# Nanobody design against a fluoroacetyl-CoA thioesterase-like protein

The target was a fluoroacetyl-CoA-specific thioesterase-like domain-containing protein from Actinomycetota, or possibly one domain of it. The site lay mostly on β-strands, where small hydrophobic side chains mixed with threonines and charged residues.

Target sequence: MSVRTGLRATVDITVTEDDTAVALGSGDVAVLATPRLLAVMEAATVEAVRGALDASRTTVGTRVQVEHLQATAVGRTVAVTAELTSVDGRLMRFAVVAQDHETRRLVATGEITRVAVDRRRFLARL

Starting nanobody (VHH): EVQVVESGGGLVQPGGSLRLSCAASGFTPSSDNPIIGWYRQAPGNQHERVAIIGYSGAAFYPDSVKGRFTISRDNAKNTGYLQMNSLKSEDTAVYYCATIPRNLDEGGQEYWGQGTQVTVSS

Computed backbone of the complex, before any changes:
């Protein structure tokens, strides 16, 4: 399998107390924290291209545009889907969407850019 | 006040195409392009999102319509479009447009149209 537009994956998160804005320090309310949602969105982008890169390569995130539109309470499950929509050399752009798993209410939408890199070279140059 | 009006529905044979329009008005015309989503509902079912386009222009489609439906937006006209190709009988539904203007407060208020009927039947 190669890197091609249309690759996609869905990752679910069931919100726990540890996933909240108050727990992460990104706010003072006990709802799903935006940084935690972003981490799940990035995980979905990684999963979407899993197996499409040879073992010597990996991807790193470089740009995020996300609108977190609805608060999600502890105990709710959010389904996060990422789809590869554009490949330009090493640049890969993903559309991301998050929705409440039960009600399908739109929770978030956005775009994430990742760059394919050689794993050893990337780490050696830190 | 924000108003949203869908148009372009109708009766079409399987394999046919339709283009739906979603005209929004009442936004401040100056700078902000809304998130636009297309949803459908068949009798007895919940709403299904069939396309969404975000502020950046990134679009997403569920597997049920991917490759057949295309969402687009003309920001100067505050109008969204849904091009529906290769229509199937299971696409028969009332189609709704929902918009979220960029300048809404937290919680994003959605403005919905009244819906337009799409019927795919031979």
């Amino acid at each position: 399998m190669s890197v091609r537009t249309g690759l996609r994956a869905t990752v679910d998160i069931t919100v726990t107390e540890d996933d909240t804005a108050v727990a992460l320090g990104s706010g003072d309310v006990a709802v799903l924290a935006t940084p935690r949602l972003l981490a799940v969105m990035e995980a979905a982008t990684v999963e979407a291209v899993r197996g499409a890169l040879d073992a010597s390569r990996t991807t790193v995130g470089t740009r995020v545009q996300v609108e977190h539109l609805q608060a999600t309470a502890v105990g709710r499950t959010v389904a996060v889907t990422a789809e590869l929509t554009s490949v330009d050399g090493r640049l890969m752009r993903f559309a991301v969407v998050a929705q409440d798993h039960e009600t399908r209410r739109l929770v978030a939408t956005g775009e994430i850019t990742r760059v394919a890199v050689d794993r050893r070279r990337f780490l050696a140059r830190l | 006040e924000v108003q949203v009006v869908e148009s372009g529905g109708g009766l079409v044979q399987p394999g046919g195409s339709l283009r739906l329009s979603c005209a929004a008005s009442g936004f401040t015309p100056s700078s902000d392009n809304p998130i636009i989503g297309w949803y459908r509902q068949a009798p007895g079912n919940q709403h299904e999102r069939v396309a969404i386009i975000g502020y950046s222009g990134a679009a997403f489609y569920p597997d049920s319509v991917k490759g057949r439906f295309t969402i687009s937006r003309d920001n100067a006209k505050n109008t969204g479009y849904l091009q529906m190709n290769s229509l199937k009988s299971e696409d028969t539904a009332v189609y709704y447009c929902a918009t979220i203007p960029r300048n809404l407060d937290e919680g994003g208020q959605e403005y919905w149209g009244q819906g337009t009927q799409v019927t795919v039947s031979s």

Numbering is sequential along each chain and follows no antibody scheme. All structures and effects on binding were computed predictions, not measurements.

At the start, the binder's CDR2 lay against the strands and reached target Leu106, while Ile35 in CDR1 touched target Leu69 and Thr109. Framework residues Asp63 and Lys66 formed salt bridges with target Arg8 and Glu83, respectively.

## 1. p.Tyr55Glu/p.Ala59Ser

The pair p.Tyr55Glu/p.Ala59Ser left the predicted hold on the target looser than at the start. In CDR2, Tyr55 had rested against target Glu67, and Ala59 had grazed target Thr85 and Ala95. The variant could not be placed reliably and was dropped. Repulsion between the new glutamate and target Glu67 was plausible, but neither replacement was tested alone.

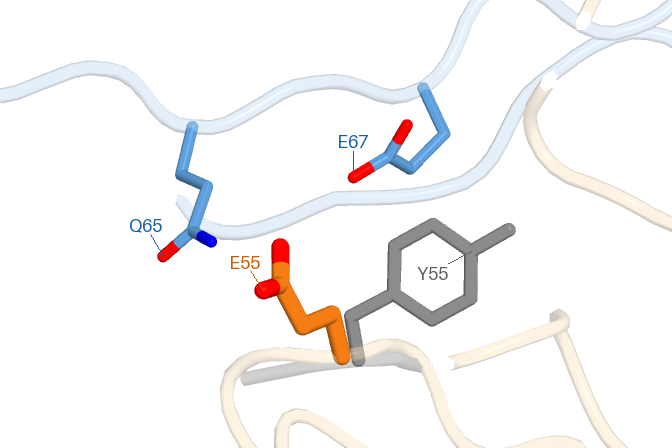
Close-up of p.Tyr55Glu, with the old side chain gray, the new one orange, and target Gln65 and Glu67 blue. The close-ups each come from a single predicted structure, whose polar contacts are dashed; some don't hold up in repeat predictions, and the text doesn't count them.

## 2. p.Phe60Met

When p.Phe60Met was tried, modelled binding rose. The CDR2 phenylalanine had contacted target Arg8, Thr81, Glu83 and Val97. Methionine kept Thr81 and Val97 but exchanged the charged partners for target Ala82, Ala95 and Val96, and binder Ser56 gained contact with target Glu111. A flexible, unbranched chain probably fitted this hydrophobic patch better than a rigid ring. This became the best design so far.

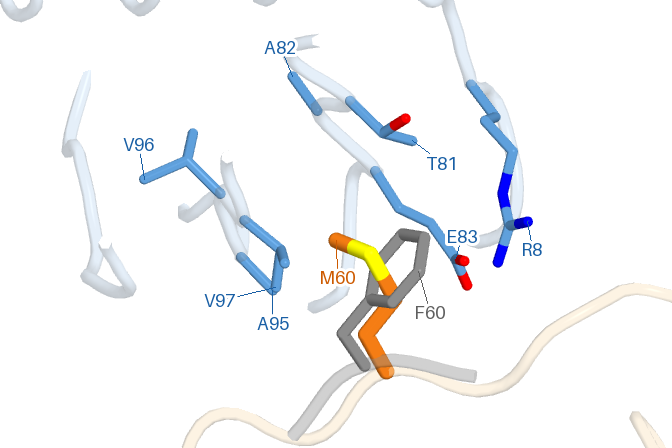
Close-up of p.Phe60Met with target Arg8, Thr81, Ala82, Glu83, Ala95, Val96 and Val97.

## 3. p.Ile52Ser

The replacement p.Ile52Ser was likely a large setback. Ile52 in CDR2 had pressed against target Leu106, and with serine no dependable complex emerged. A small polar group presumably could not supply that hydrophobic contact, and isoleucine stayed.

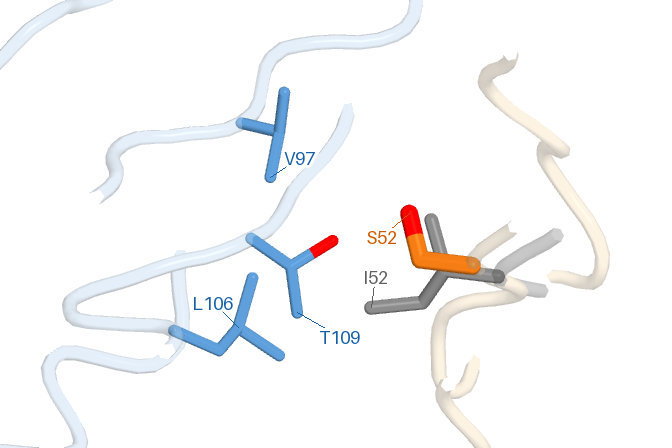
Close-up of p.Ile52Ser with target Val97, Leu106 and Thr109.

## 4. p.Ile35Asn/p.Tyr55Glu

The predicted outcome of p.Ile35Asn/p.Tyr55Glu was a large loss of binding. Both binder residues had touched target Glu67, and Ile35 had also met target Thr109. The variant's placement was uncertain, and it was discarded. Lost nonpolar surface and an acid facing Glu67 could each have contributed.

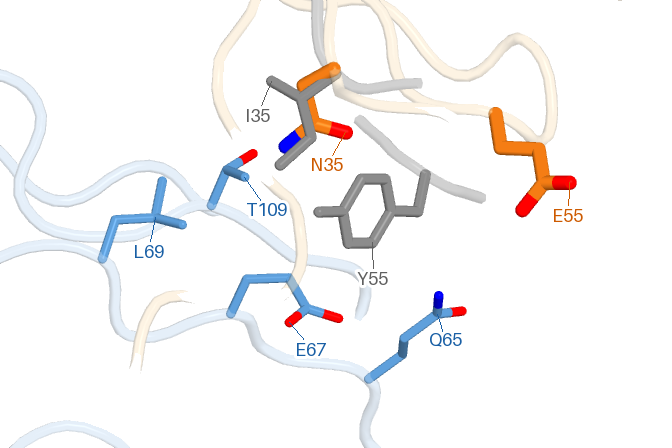
The p.Ile35Asn/p.Tyr55Glu variant laid onto the earlier pose, with target Gln65, Glu67, Leu69 and Thr109.

## 5. p.Ile35Leu/p.Tyr55Pro

The pair p.Ile35Leu/p.Tyr55Pro left the modelled hold far looser than in the best design so far. The same contacts with target Glu67 and Thr109 were at stake, and no trustworthy arrangement was found. Proline may have distorted CDR2, or leucine's different branching may have fitted poorly. Neither was kept.

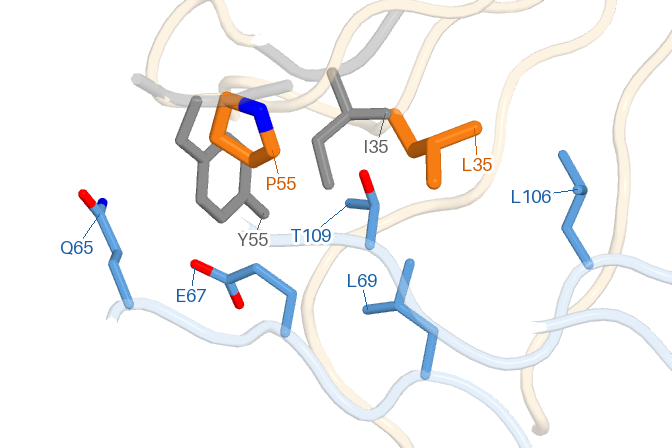
Close-up of p.Ile35Leu/p.Tyr55Pro with target Gln65, Glu67, Leu69, Leu106 and Thr109.

## 6. p.Ile52Pro

With p.Ile52Pro, computed binding dropped sharply. Isoleucine's contact with target Leu106 gave way to a poorly defined complex, and the variant was set aside. Although nonpolar, proline is shorter and lacks a backbone amide hydrogen, so it may have disturbed both the contact and the local fold.

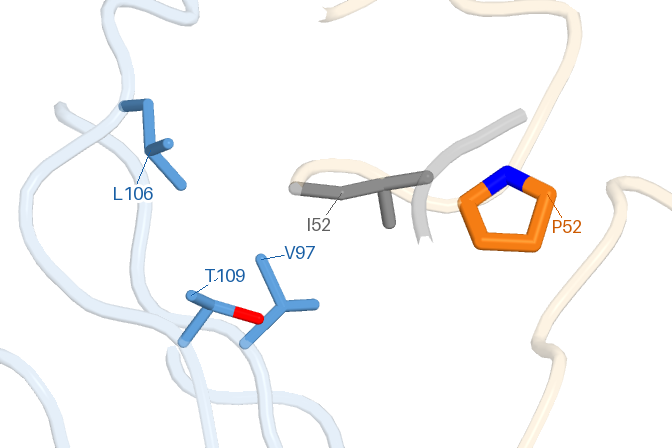
Close-up of p.Ile52Pro with target Val97, Leu106 and Thr109.

## 7. p.Met60Leu

The replacement p.Met60Leu was likely a setback. Leucine kept target Ala95 and Val97 and picked up Glu83, but lost Thr81, Ala82 and Val96. Binder Ser56 also came away from target Glu111. The branched chain seemed less able to follow this surface, and methionine was retained.

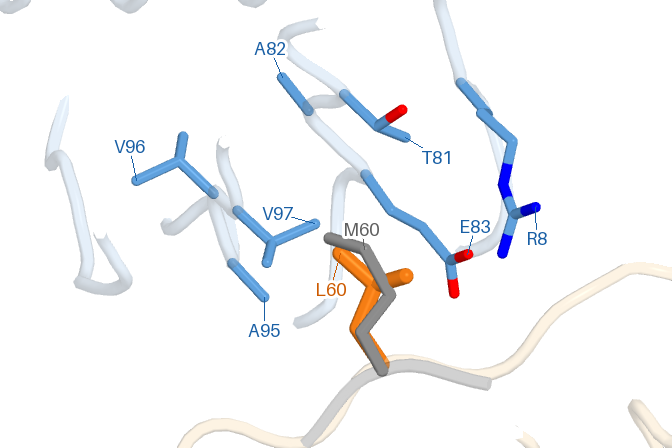
Close-up of p.Met60Leu with target Arg8, Thr81, Ala82, Glu83, Ala95, Val96 and Val97.

## 8. p.Tyr55Phe/p.Arg102Lys

The outcome of p.Tyr55Phe/p.Arg102Lys was no real change in predicted binding. Phenylalanine lay against target Glu67 as tyrosine had, suggesting that the hydroxyl was dispensable. In CDR3, Arg102 had only brushed target Gln65, and lysine made no lasting contact. The pair was not adopted.

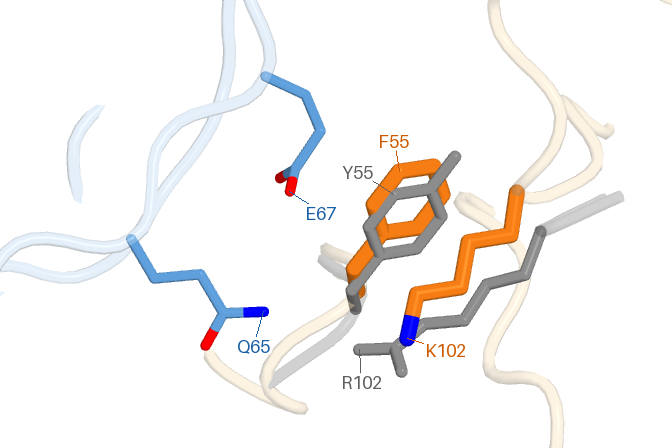
Close-up of p.Tyr55Phe/p.Arg102Lys with target Gln65 and Glu67.

## 9. p.Ser56Gly/p.Arg102Leu

The pair p.Ser56Gly/p.Arg102Leu loosened the predicted hold. Ser56 in CDR2 had leaned on target Glu111, whereas glycine only skimmed target Gln65. Binder position 102 traded a faint contact with target Gln65 for one with Leu69. Binder Ile100 gained target Leu106, but binder Tyr55 lost target Glu67. A more flexible CDR2 was a possible cause, although glycine was not tested alone. The variant was dropped.

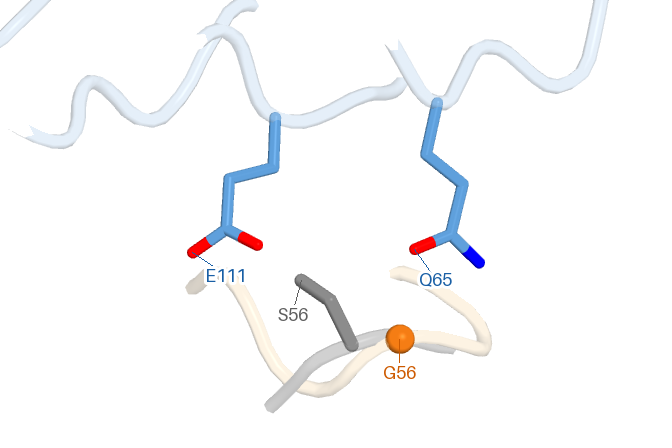
Close-up of p.Ser56Gly with target Gln65 and Glu111.

## 10. p.Ile52Trp

When p.Ile52Trp was tried, modelled binding fell steeply. No reliable complex was obtained, so isoleucine stayed. Tryptophan was probably too bulky for the space beside target Leu106. Together with serine and proline, it suggested that this position needed a particular shape as well as hydrophobicity.

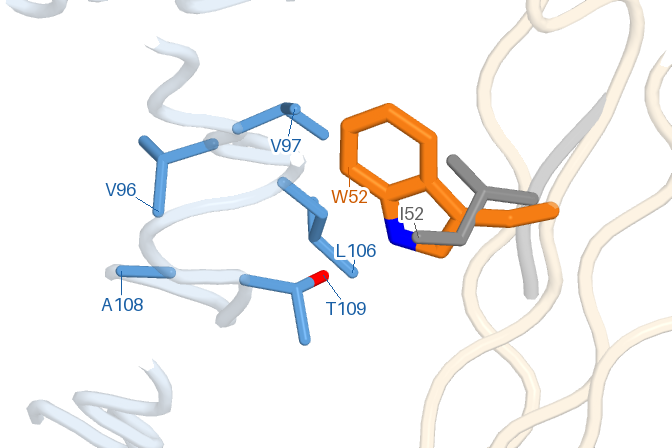
The p.Ile52Trp variant laid onto the earlier pose, with target Val96, Val97, Leu106, Ala108 and Thr109.

## 11. p.Tyr55Val

The replacement p.Tyr55Val was likely an improvement. Valine preserved the contact with target Glu67, and binder Arg102 now also settled against that glutamate. Removing the ring may have made room for the positively charged arginine beside the acid. Val55 joined Met60 in the best design so far.

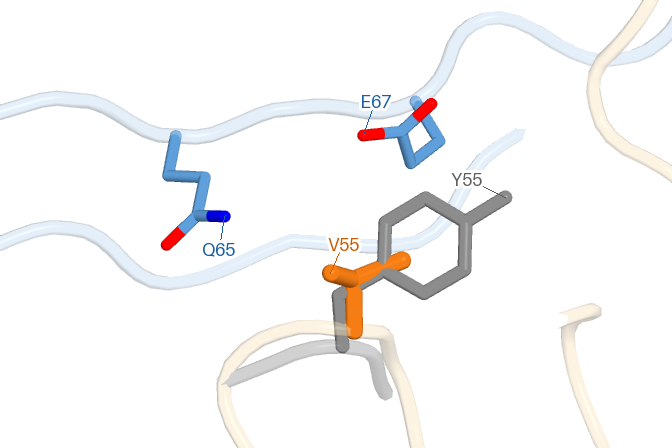
Close-up of p.Tyr55Val with target Gln65 and Glu67.

## 12. p.Met60Asp

The computed outcome of p.Met60Asp was a large loss of binding. Methionine had covered target Thr81, Ala95, Val96 and Val97, while the aspartate variant had no convincing placement and was discarded. A short acid probably could not fill the nonpolar patch, and nearby target Glu83 may have repelled it.

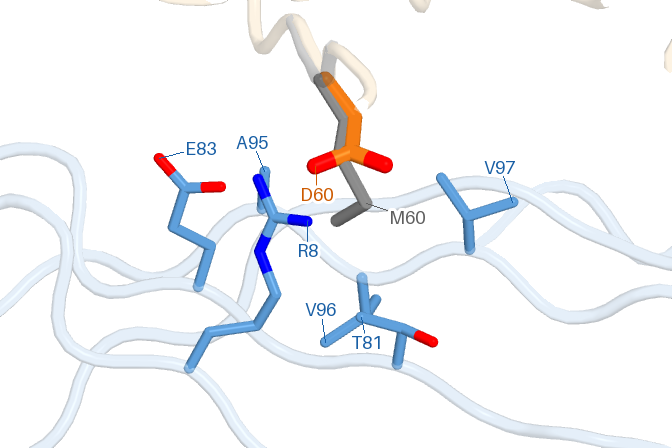
The p.Met60Asp variant laid onto the earlier pose, with target Arg8, Thr81, Glu83, Ala95, Val96 and Val97.

## 13. p.Leu104Trp

The replacement p.Leu104Trp left the predicted hold about as it was. Leu104 in CDR3 had no consistent partner, and tryptophan reached target Leu69. The added contact brought no evident benefit, so leucine remained.

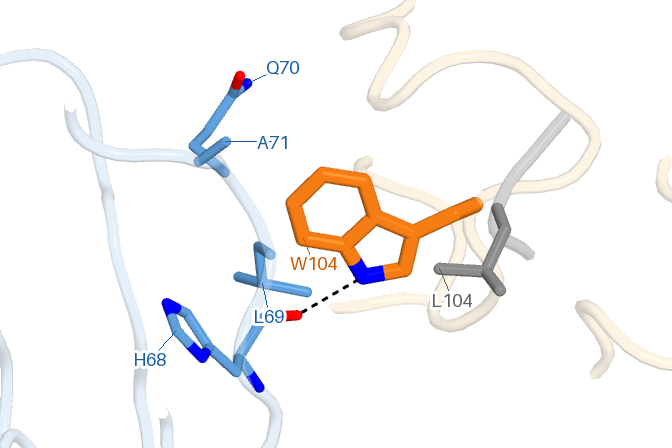
Close-up of p.Leu104Trp with target His68, Leu69, Gln70 and Ala71.

## 14. p.Gly108Pro/p.Gln109Lys

With p.Gly108Pro/p.Gln109Lys, modelled binding rose. In CDR3, the backbone of Gly108 had hydrogen-bonded to target Gln70, and proline instead sat against target Leu69. Binder position 109 had no stable contact before or after. Proline may have stiffened the loop while adding nonpolar contact, but a contribution from lysine could not be excluded. Both entered the best design so far.

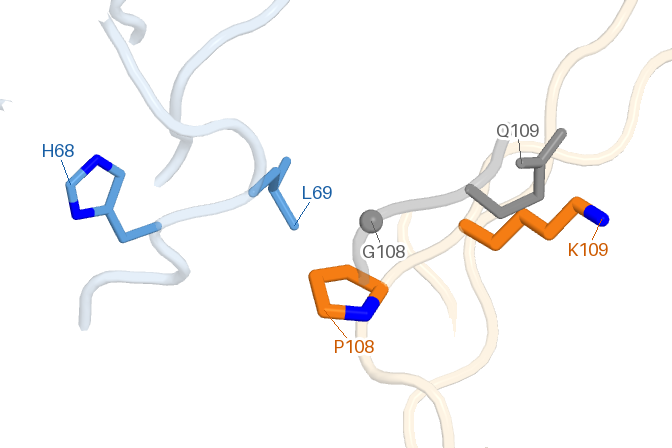
Close-up of p.Gly108Pro/p.Gln109Lys, the old binder laid onto the new pose, with target His68 and Leu69.

## 15. p.Leu104Trp

Repeated with Pro108 and Lys109 in the binder, p.Leu104Trp was likely a setback. Where leucine had lacked a regular partner, tryptophan met target Leu69, Gln70 and Ala71, and binder Gln46 gained a hydrogen bond to target Arg104. However, binder Pro108 shifted from target Leu69 to Gln70, and binder Ser56 lost target Glu111. Competition with proline for Leu69 might explain why a previously neutral replacement now fared worse. It was not kept.

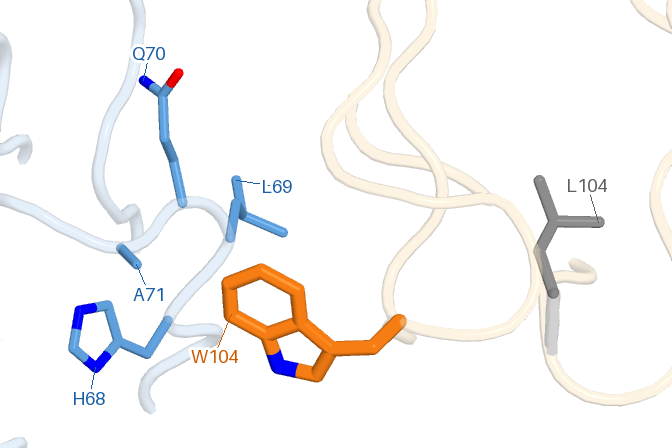
Close-up of p.Leu104Trp, the old binder laid onto the new pose, with target His68, Leu69, Gln70 and Ala71.

## 16. p.Ile35Val

The outcome of p.Ile35Val was a predicted loss of binding. Isoleucine had spanned target Glu67 and Leu69, but valine reached only Leu69, and binder Ser56 lost target Glu111. Being one carbon smaller, valine was probably too short to bridge the two. Isoleucine stayed.

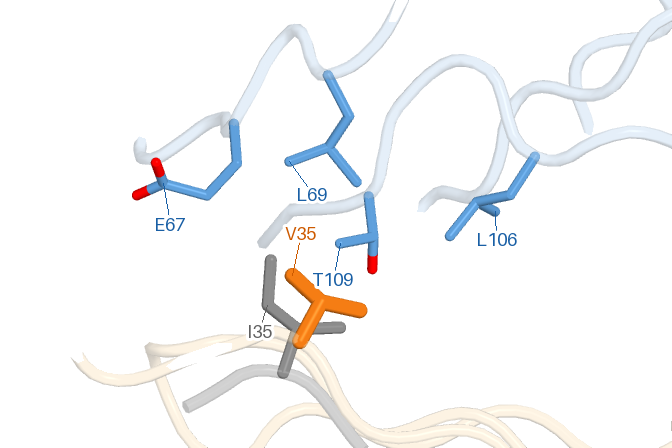
Close-up of p.Ile35Val with target Glu67, Leu69, Leu106 and Thr109.

## Final design

The best design overall carried p.Tyr55Val/p.Phe60Met/p.Gly108Pro/p.Gln109Lys. It was predicted to bind far better than the start, with moderate confidence in the modelled interface.

Final sequence: EVQVVESGGGLVQPGGSLRLSCAASGFTPSSDNPIIGWYRQAPGNQHERVAIIGVSGAAMYPDSVKGRFTISRDNAKNTGYLQMNSLKSEDTAVYYCATIPRNLDEGPKEYWGQGTQVTVSS

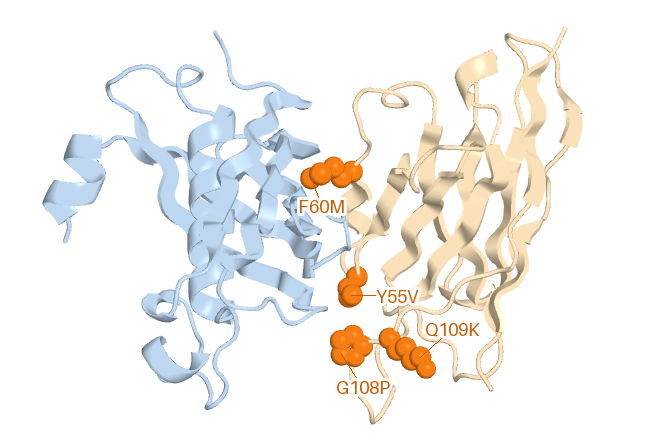
The whole final complex, with the target pale blue, the binder pale orange and side chains that differ from the start as orange spheres.

## What this target wants from a binder

The predictions favored closely fitting nonpolar side chains, chiefly in CDR2. Position 60 did best with flexible methionine across target Thr81, Ala82 and Ala95 to Val97, position 52 with isoleucine against target Leu106 and Thr109, and position 55 with compact valine beside target Glu67. In CDR1, they favored isoleucine at 35, spanning target Glu67 and Leu69. In CDR3, they favored Pro108 on target Leu69, tested only together with Lys109.

Contact between binder Ser56 and target Glu111 accompanied the better designs. The final model also kept hydrogen bonds from binder Arg49 and the Tyr61 backbone to target Gln99 and Arg8, respectively, and both framework salt bridges, although those positions were never varied.

The predictions disfavored serine, proline or tryptophan at binder position 52, leucine or especially aspartate at 60, and a shorter chain at 35. Glutamate or proline at 55, asparagine or leucine at 35, and glycine at 56 were suspect, but appeared only in paired replacements. Tryptophan at 104 added contacts without improving predicted binding, and was best avoided once Pro108 and Lys109 were present.